# A nanobody against the helical face of a DksA C4-type domain protein

The binder covers a mostly helical surface of a DksA C4-type domain-containing protein from Gammaproteobacteria, where nonpolar side chains lie among charged and polar ones. It is a nanobody, and it meets this surface with its framework and all three binding loops, CDR1 to CDR3.

Target sequence: MMSQMRENLLDAIGTTYQQLSSAMERGEAVHARSALSKIKLLKEKLVSAREEEKNRYLHASNSEQSCLLCKDEDDHSVVVQAWNSCEGCEVTRFRSMEAAKQALQSGGYVSMSMI

Starting binder sequence: QVQLQESGGGLVQAGGSLRLSCAASERGFRILVMGWFRQGPGKEREFAAAIIWDDGDTYYADSVKGRFTISRDNDKNTVYLQMNSLKPDDTAVYYCAALARPRGSSGSGRDTKVYWGQGTQVTVSS

The predicted pose of the binder on its target:
């Protein structure tokens, strides 16, 4: 899902660049400026999607198991949302990011940012 | 009112390199995008490369990707096109283009225009 979203965003950016260049060639400045604004918006969405990938983990031996780490801004605890195709979503809370990461590594998970 | 002056065109052997420059005289204008288009003999004008002025991000046509590099000098309002590994099919008149708006405008799209240079000839001999 995250990999497909990033690919879709990259494709949309490429298409919008083609729209920008075509509008410039035709002298259609309003369309060119609209395409430029859309490119900037899509790039912002791409950055946000990449930040979410830093917090996603995959199980090394079962690709249908994944986790997302989220830091609770109110109490600084870390919430791990774990997905399993057979059991659905489980939520576990840890006192720190370090504790959550150690538990995930011990459970056979690896960060998507290292893949 | 943006005037674009291309330079750097000429004759080069296949496999060679050439660098084009385009200086923008921005008398009261803000550049949003600058780019290069080209028109070969008997062909329609086509896009080659562009750079977004405020963040420096670049975009290339597939036919030149990996061989051409667009860059900018913000202080001189100048864009460059470094063309490497040139092929006879790269023979064309190369036009600089700019998307620009007047400084101090409300940001309305109606003020924004596309400006073109006069073109510079690039000829690649086999």
């Amino acid at each position: 899902m995250m990999s497909q979203m990033r690919e879709n965003l990259l494709d949309a950016i490429g298409t919008t660049y083609q729209q920008l260049s075509s509008a410039m060639e035709r002298g259609e400045a309003v369309h060119a400026r609209s395409a430029l604004s859309k490119i900037k918006l899509l790039k912002e969405k791409l950055v946000s999607a990449r930040e979410e990938e830093k917090n996603r983990y995959l199980h090394a031996s079962n690709s249908e198991q994944s986790c997302l780490l989220c830091k609770d801004e109110d109490d600084h605890s870390v919430v791990v949302q774990a997905w399993n195709s057979c059991e659905g979503c489980e939520v576990t809370r840890f006192r720190s990011m370090e504790a959550a990461k150690q538990a995930l590594q011990s459970g056979g998970y690896v960060s998507m940012s290292m893949i | 009112q943006v005037q674009l002056q291309e330079s750097g065109g000429g004759l080069v052997q296949a496999g060679g390199s050439l660098r084009l420059s385009c200086a923008a005289s921005e008398r009261g204008f803000r550049i949003l995008v600058m780019g290069w288009f080209r028109q070969g003999p008997g062909k329609e004008r086509e896009f080659a490369a562009a750079i977004i002025w405020d963040d420096g991000d670049t975009y290339y046509a597939d036919s030149v990707k990996g061989r051409f590099t667009i860059s900018r000098d913000n202080d001189k309002n100048t864009v460059y096109l470094q063309m490497n590994s040139l092929k006879p099919d790269d023979t064309a008149v190369y036009y600089c283009a700019a998307l620009a708006r007047p400084r101090g405008s409300s940001g309305s799209g109606r003020d924004t225009k596309v400006y073109w240079g006069q073109g510079t000839q690039v000829t690649v001999s086999s």

Numbering runs sequentially along each chain and follows no antibody scheme. All structures, and the effect of every replacement, come from computer prediction rather than measurement. Each candidate is built on the best design so far and compared with it.

## CDR2, CDR3 and the target's helices

What happens when the starting binder receives D55Q+L99G?

Prediction: Binding is expected to be far weaker. In the starting design, D55 in CDR2 forms a salt bridge with target K43, and L99 in CDR3 rests against target M24, A29 and A32. Glutamine gives up the charge and glycine the entire side chain. The candidate cannot be placed reliably on the target, and either loss could be responsible.

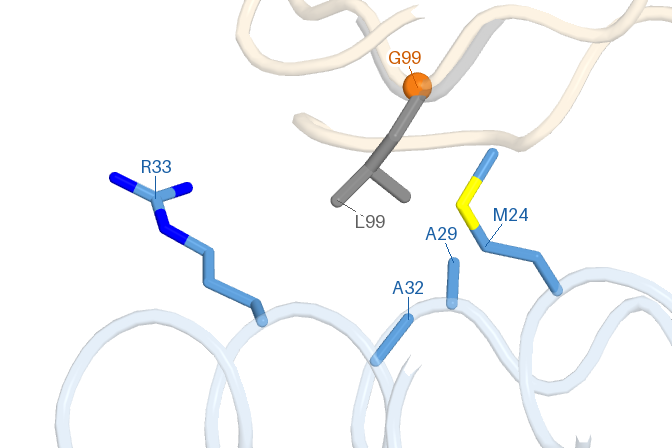
L99G is overlaid on the earlier pose near target M24, A29, A32 and R33, with the old side chain gray, the new one orange and target residues blue. Each close-up shows one of several predicted models, with close polar atoms joined by dashes; the text goes by what most predictions agree on, which may be fewer bonds.

How does T112V, in CDR3, fare?

Prediction: This replacement is expected to hurt badly. Binder T112 lies against target A29 and R33 and forms a hydrogen bond with R33. Valine has nearly the same shape, with a methyl in place of the hydroxyl, yet no dependable pose emerges. That suggests the polar group matters here.

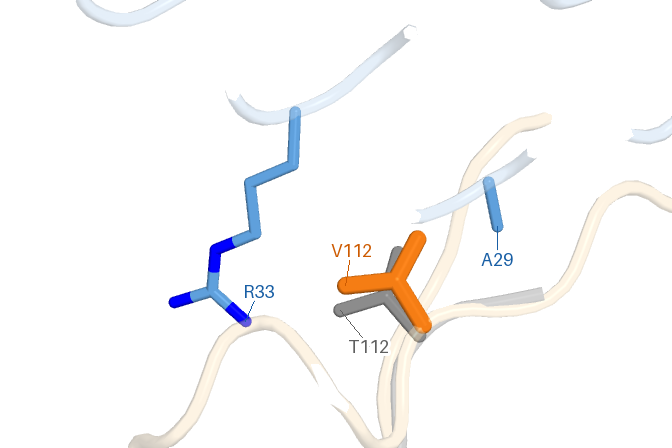
T112V is overlaid on the earlier pose beside target A29 and R33.

What follows from Y59F+L99V?

Prediction: Modelled binding is much weaker. Binder Y59, in CDR2, originally touches target Y17 and Q18, and phenylalanine removes its hydroxyl. Valine is shorter than L99 and may fill the space by target M24, A29 and A32 less well. The new arrangement is uncertain, and the two effects cannot be separated.

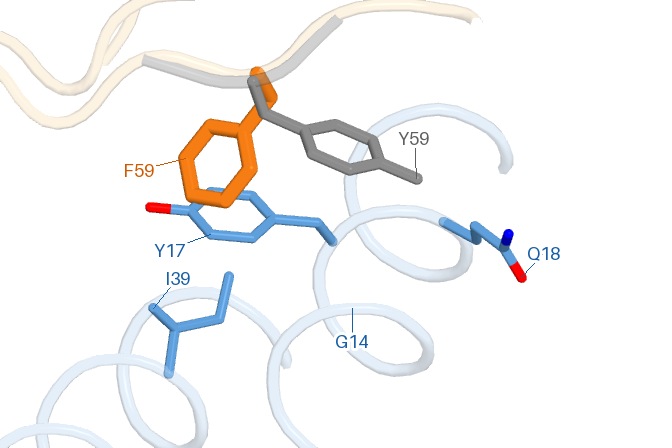
Y59F appears on the earlier pose with target G14, Y17, Q18 and I39.

What does D57N do in CDR2?

Prediction: Expected binding falls sharply. Binder D57 makes a hydrogen bond to target Y17 and a salt bridge to target K43, whereas the asparagine candidate has no trustworthy pose. Asparagine is similar in size and can still form hydrogen bonds, so the missing negative charge is the likely cause.

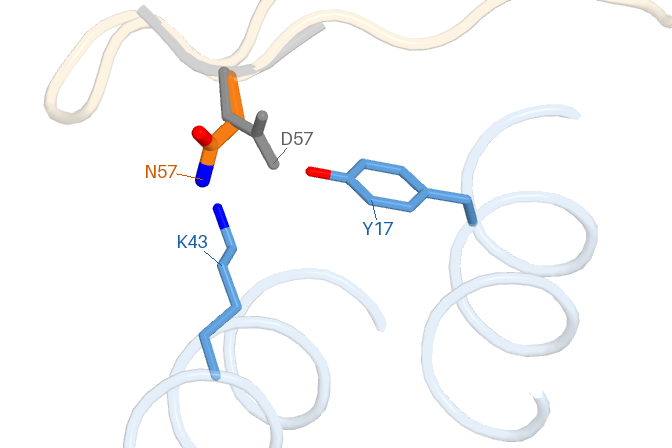
D57N is drawn on the earlier pose with target Y17 and K43.

## Around the target's R33, K40 and K43

How does D54E+T112S compare?

Prediction: Computed binding is about the same, and the pair is not kept. In CDR2, E54 preserves the salt bridge that D54 makes with target K40. Binder S112 loses contact with target A29 but still touches R33 and hydrogen-bonds to it, while binder L99 gains contact with that arginine. This fits a role for the hydroxyl at position 112.

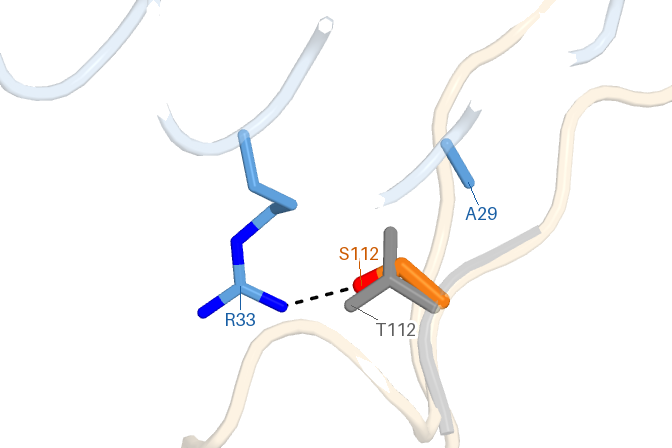
T112S is shown with target A29 and R33.

And what of R110K+T112S, both in CDR3?

Prediction: The pair is expected to hurt greatly. Binder R110 has no consistent target contact to lose, and serine retains the hydroxyl of T112 near target R33, yet the candidate finds no reliable placement. The contacts do not explain this. A replacement tolerated with one partner need not be tolerated with another.

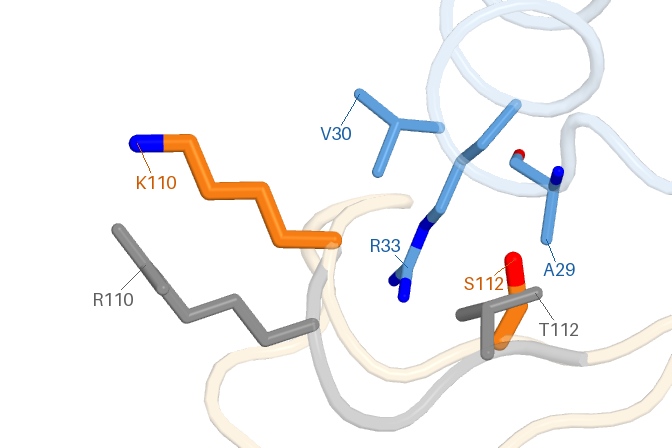
R110K+T112S is overlaid on the earlier pose near target A29, V30 and R33.

What is the effect of L32K+D55R?

Prediction: Predicted binding is far weaker. Binder L32, in CDR1, leans on target R33, and D55 pairs with target K43. Each replacement brings a positive charge toward a positive target residue, so repulsion is plausible, along with loss of the salt bridge. No clear pose is available to confirm this, and neither replacement is tested alone.

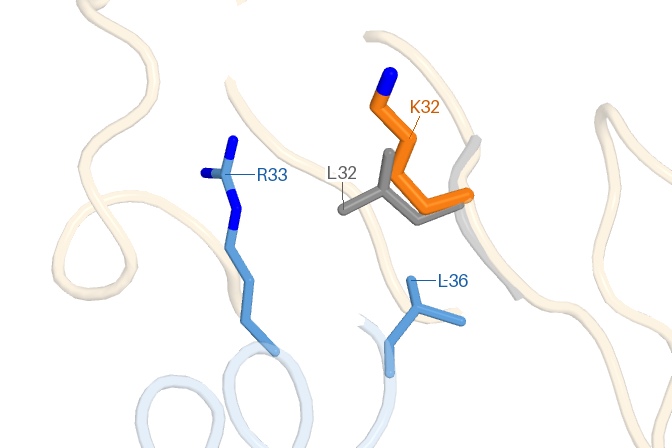
L32K appears on the earlier pose beside target R33 and L36.

Where does S108A, in CDR3, leave the design?

Prediction: Expected binding is essentially unchanged, and the starting sequence remains the best design so far. Binder S108 hydrogen-bonds to target R33 through its backbone, while A108 makes no lasting contact. That bond appears to contribute little.

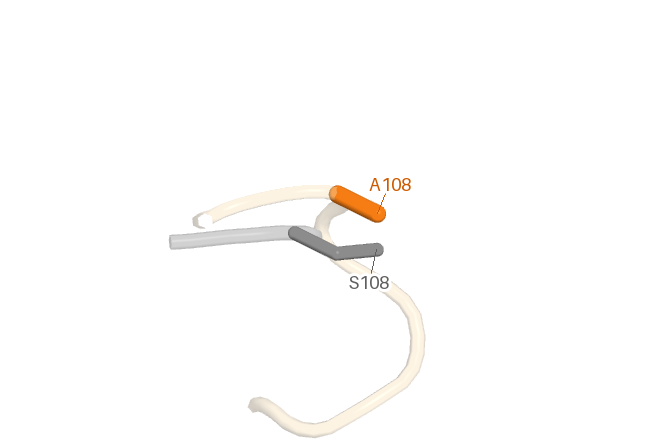
S108A is shown with no target residue close enough to draw.

What comes of R101A, also in CDR3?

Prediction: It is expected to help, and it is carried forward. Binder R101 holds a positive charge close to target R33, whereas alanine only grazes that residue. Relief of repulsion is the likely benefit, even though binder R30 now sits near the same target arginine.

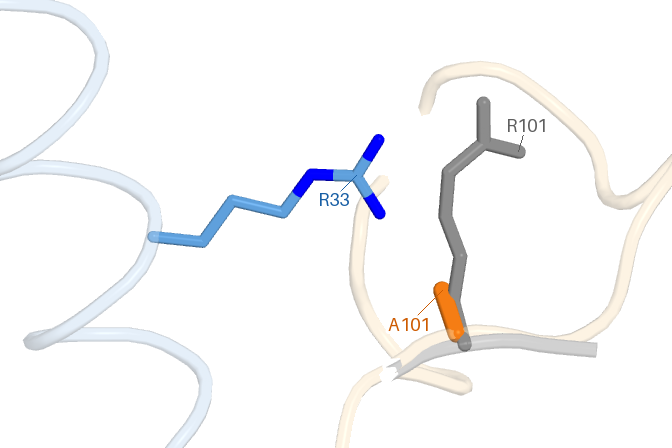
R101A is shown beside target R33.

With A101 in place, how does G107E+R110N fare?

Prediction: Modelled binding is stronger, and both CDR3 replacements join the best design so far. Binder G107 has no steady contact at this stage, and E107 just brushes target R33. Position 110 skims target V30 before and after, while framework F37 loses contact with target S21. These contacts do not account for the gain, although a more negative loop may suit the surroundings of target R33.

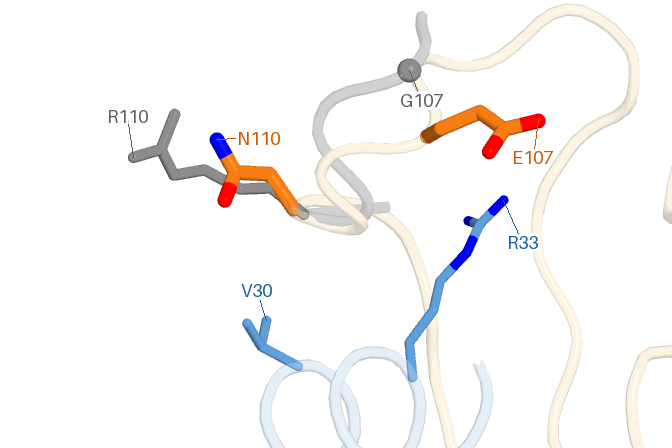
G107E+R110N is shown with target V30 and R33.

## The patches at target Y17 and R33

What does G56D+Y59F do in CDR2?

Prediction: The pair strengthens predicted binding and is kept. Binder position 56 makes no persistent contact as either residue. The ring at 59 stays on target Y17 and trades polar Q18 for nonpolar L20. Binder I52 shifts from target Y17 to I39, and binder F37 regains target S21.

A better nonpolar fit may be the reason, though G56D could contribute. Since Y59F is acceptable here, L99V becomes the likelier culprit in the earlier Y59F+L99V candidate.

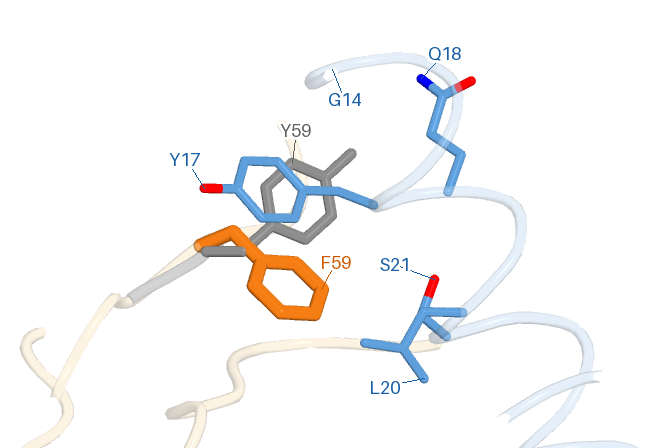
Y59F is shown among target Y17, Q18, L20 and S21.

What happens with F59Y+E107G, which restores two starting residues?

Prediction: Binding is computed to be weaker, so F59 and E107 stay. In the best design so far, binder E107 now forms a salt bridge with target R33, which glycine hardly reaches. Tyrosine at 59 keeps target Y17 but loses L20, and binder I52 moves from target I39 back to Y17. The lost charge pair, the altered packing or both could explain the decline.

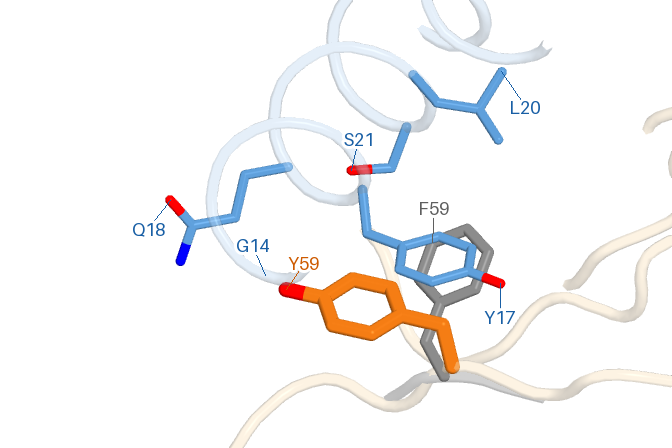
F59Y is drawn with target Y17, Q18, L20 and S21.

## Target M24 and the surrounding surface

How does the binder respond to A97T+G109L in CDR3?

Prediction: These replacements are expected to hurt. Both turn a glancing touch into fuller packing, T97 against target M24 and L109 against target V30 and R33. However, framework F37 loses its contact with target M24. Added bulk may disturb an existing fit, or the loop may need the flexibility of glycine.

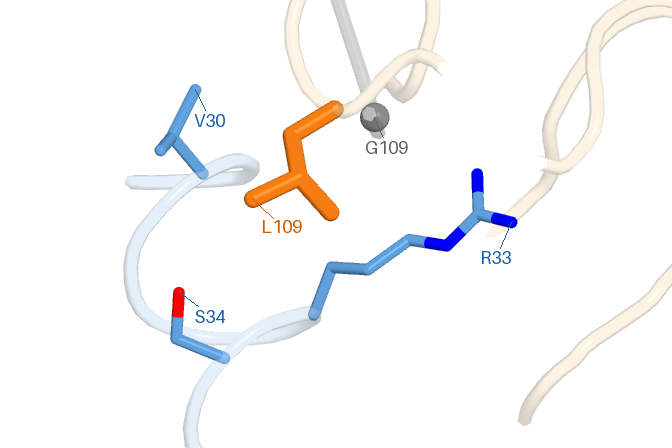
G109L is shown near target V30, R33 and S34.

What results from L32P+L99V?

Prediction: Predicted binding drops a long way. Binder position 32 moves from target R33 to L36, and V99 keeps target M24 and A32 but loses A29. Elsewhere, binder R45 loses its salt bridge to target E25, T112 its hydrogen bond to target R33, and F37 its contact with target S21. Proline's restricted backbone, valine's shorter reach or both may unsettle the wider interface.

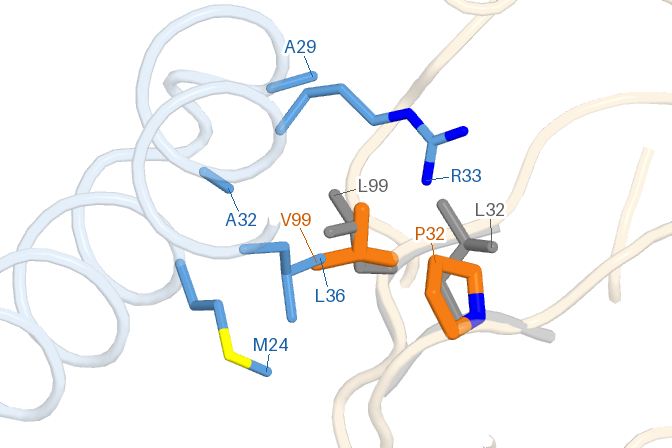
L32P+L99V is shown with target M24, A29, A32, R33 and L36.

How does F59Y+E107N compare with the best design so far?

Prediction: Modelled binding is weaker. Neutral N107 makes no steady contact where E107 pairs with target R33. Binder Y59 again lacks the contact with target L20, and I52 again exchanges target I39 for Y17. Both candidates that remove E107 also carry F59Y, so the value of the charge alone remains unresolved.

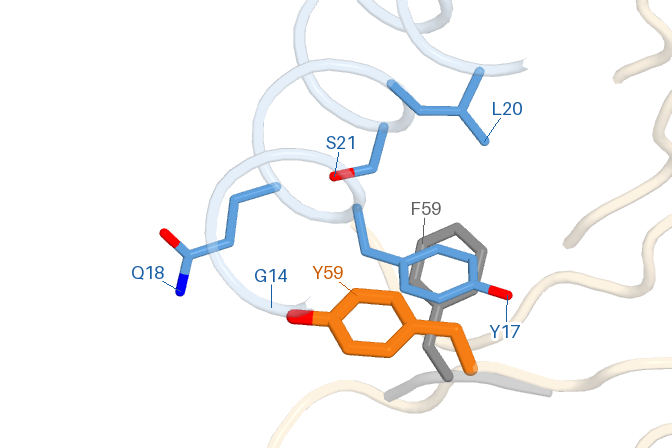
F59Y appears beside target Y17, Q18, L20 and S21.

What does V33Y do in CDR1?

Prediction: It is expected to hurt. Binder V33 sits against target M24 and L36, while tyrosine touches L20 and M24. Binder F37 loses target S21, I52 switches from target I39 to Y17, and L99 picks up target R33. The large ring seems to rearrange a region that the compact valine fits better.

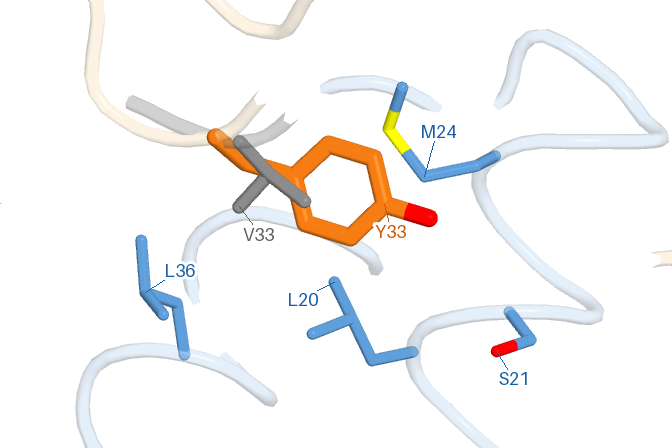
V33Y is shown among target L20, S21, M24 and L36.

What is the effect of D57T+L99R?

Prediction: Much weaker binding is expected, and the pair is not kept. Binder D57 engages target Y17 and K43, and threonine removes its charge. Arginine puts a charge where L99 meets the nonpolar target residues M24, A29 and A32. No convincing pose results, and the earlier candidates make either replacement a plausible cause.

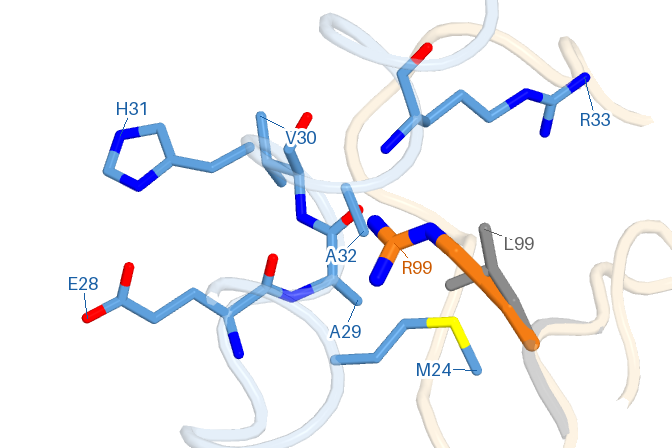
L99R is overlaid on the earlier pose near target M24, A29, A32 and R33.

## The whole interface

The best design overall carries G56D+Y59F+R101A+G107E+R110N. Its predicted binding is far stronger than that of the starting design, with moderate confidence in the modelled interface.

Final binder sequence: QVQLQESGGGLVQAGGSLRLSCAASERGFRILVMGWFRQGPGKEREFAAAIIWDDDDTFYADSVKGRFTISRDNDKNTVYLQMNSLKPDDTAVYYCAALAAPRGSSESGNDTKVYWGQGTQVTVSS

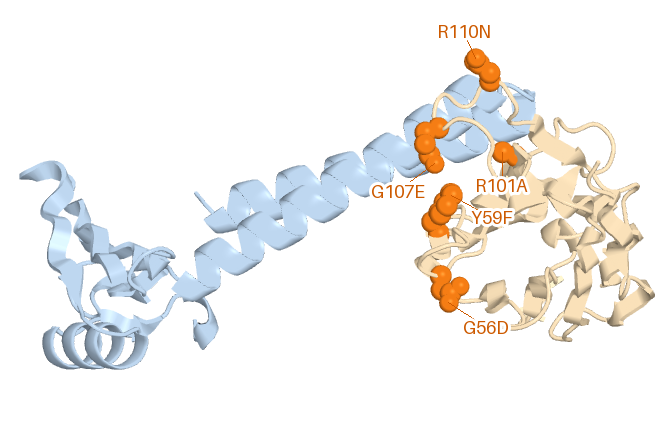
The final complex shows the target in pale blue and the binder in pale orange, with side chains that differ from the start as orange spheres.

The predictions favor nonpolar side chains of fitting size over the target's nonpolar patch. Leucine at binder position 99 covers target M24, A29 and A32, with V114 alongside, and valine at 33 meets target M24 and L36. Binder I52 rests on target L36 and I39, and F59 on target Y17 and L20, though F59 is only tested in combination. The framework adds F37, F47, R45 and W116 around target S21, M24 and E25, and alternatives there are untested.

Near the target's positive residues, the predictions favor acidic or neutral partners. Binder D57 has the clearest support, facing target K43 together with D55. Around target R33, the preferred arrangement has leucine at binder position 32, a small neutral residue at 101, a hydroxyl at 112 and, less certainly, glutamate at 107.

The predictions argue against neutralizing binder D57, removing the hydroxyl at 112, placing a large ring at 33 or bringing positive charge toward target R33 and K43. They also favor leaving L99 in place, since every candidate that replaces it, always alongside another change, has far weaker predicted binding.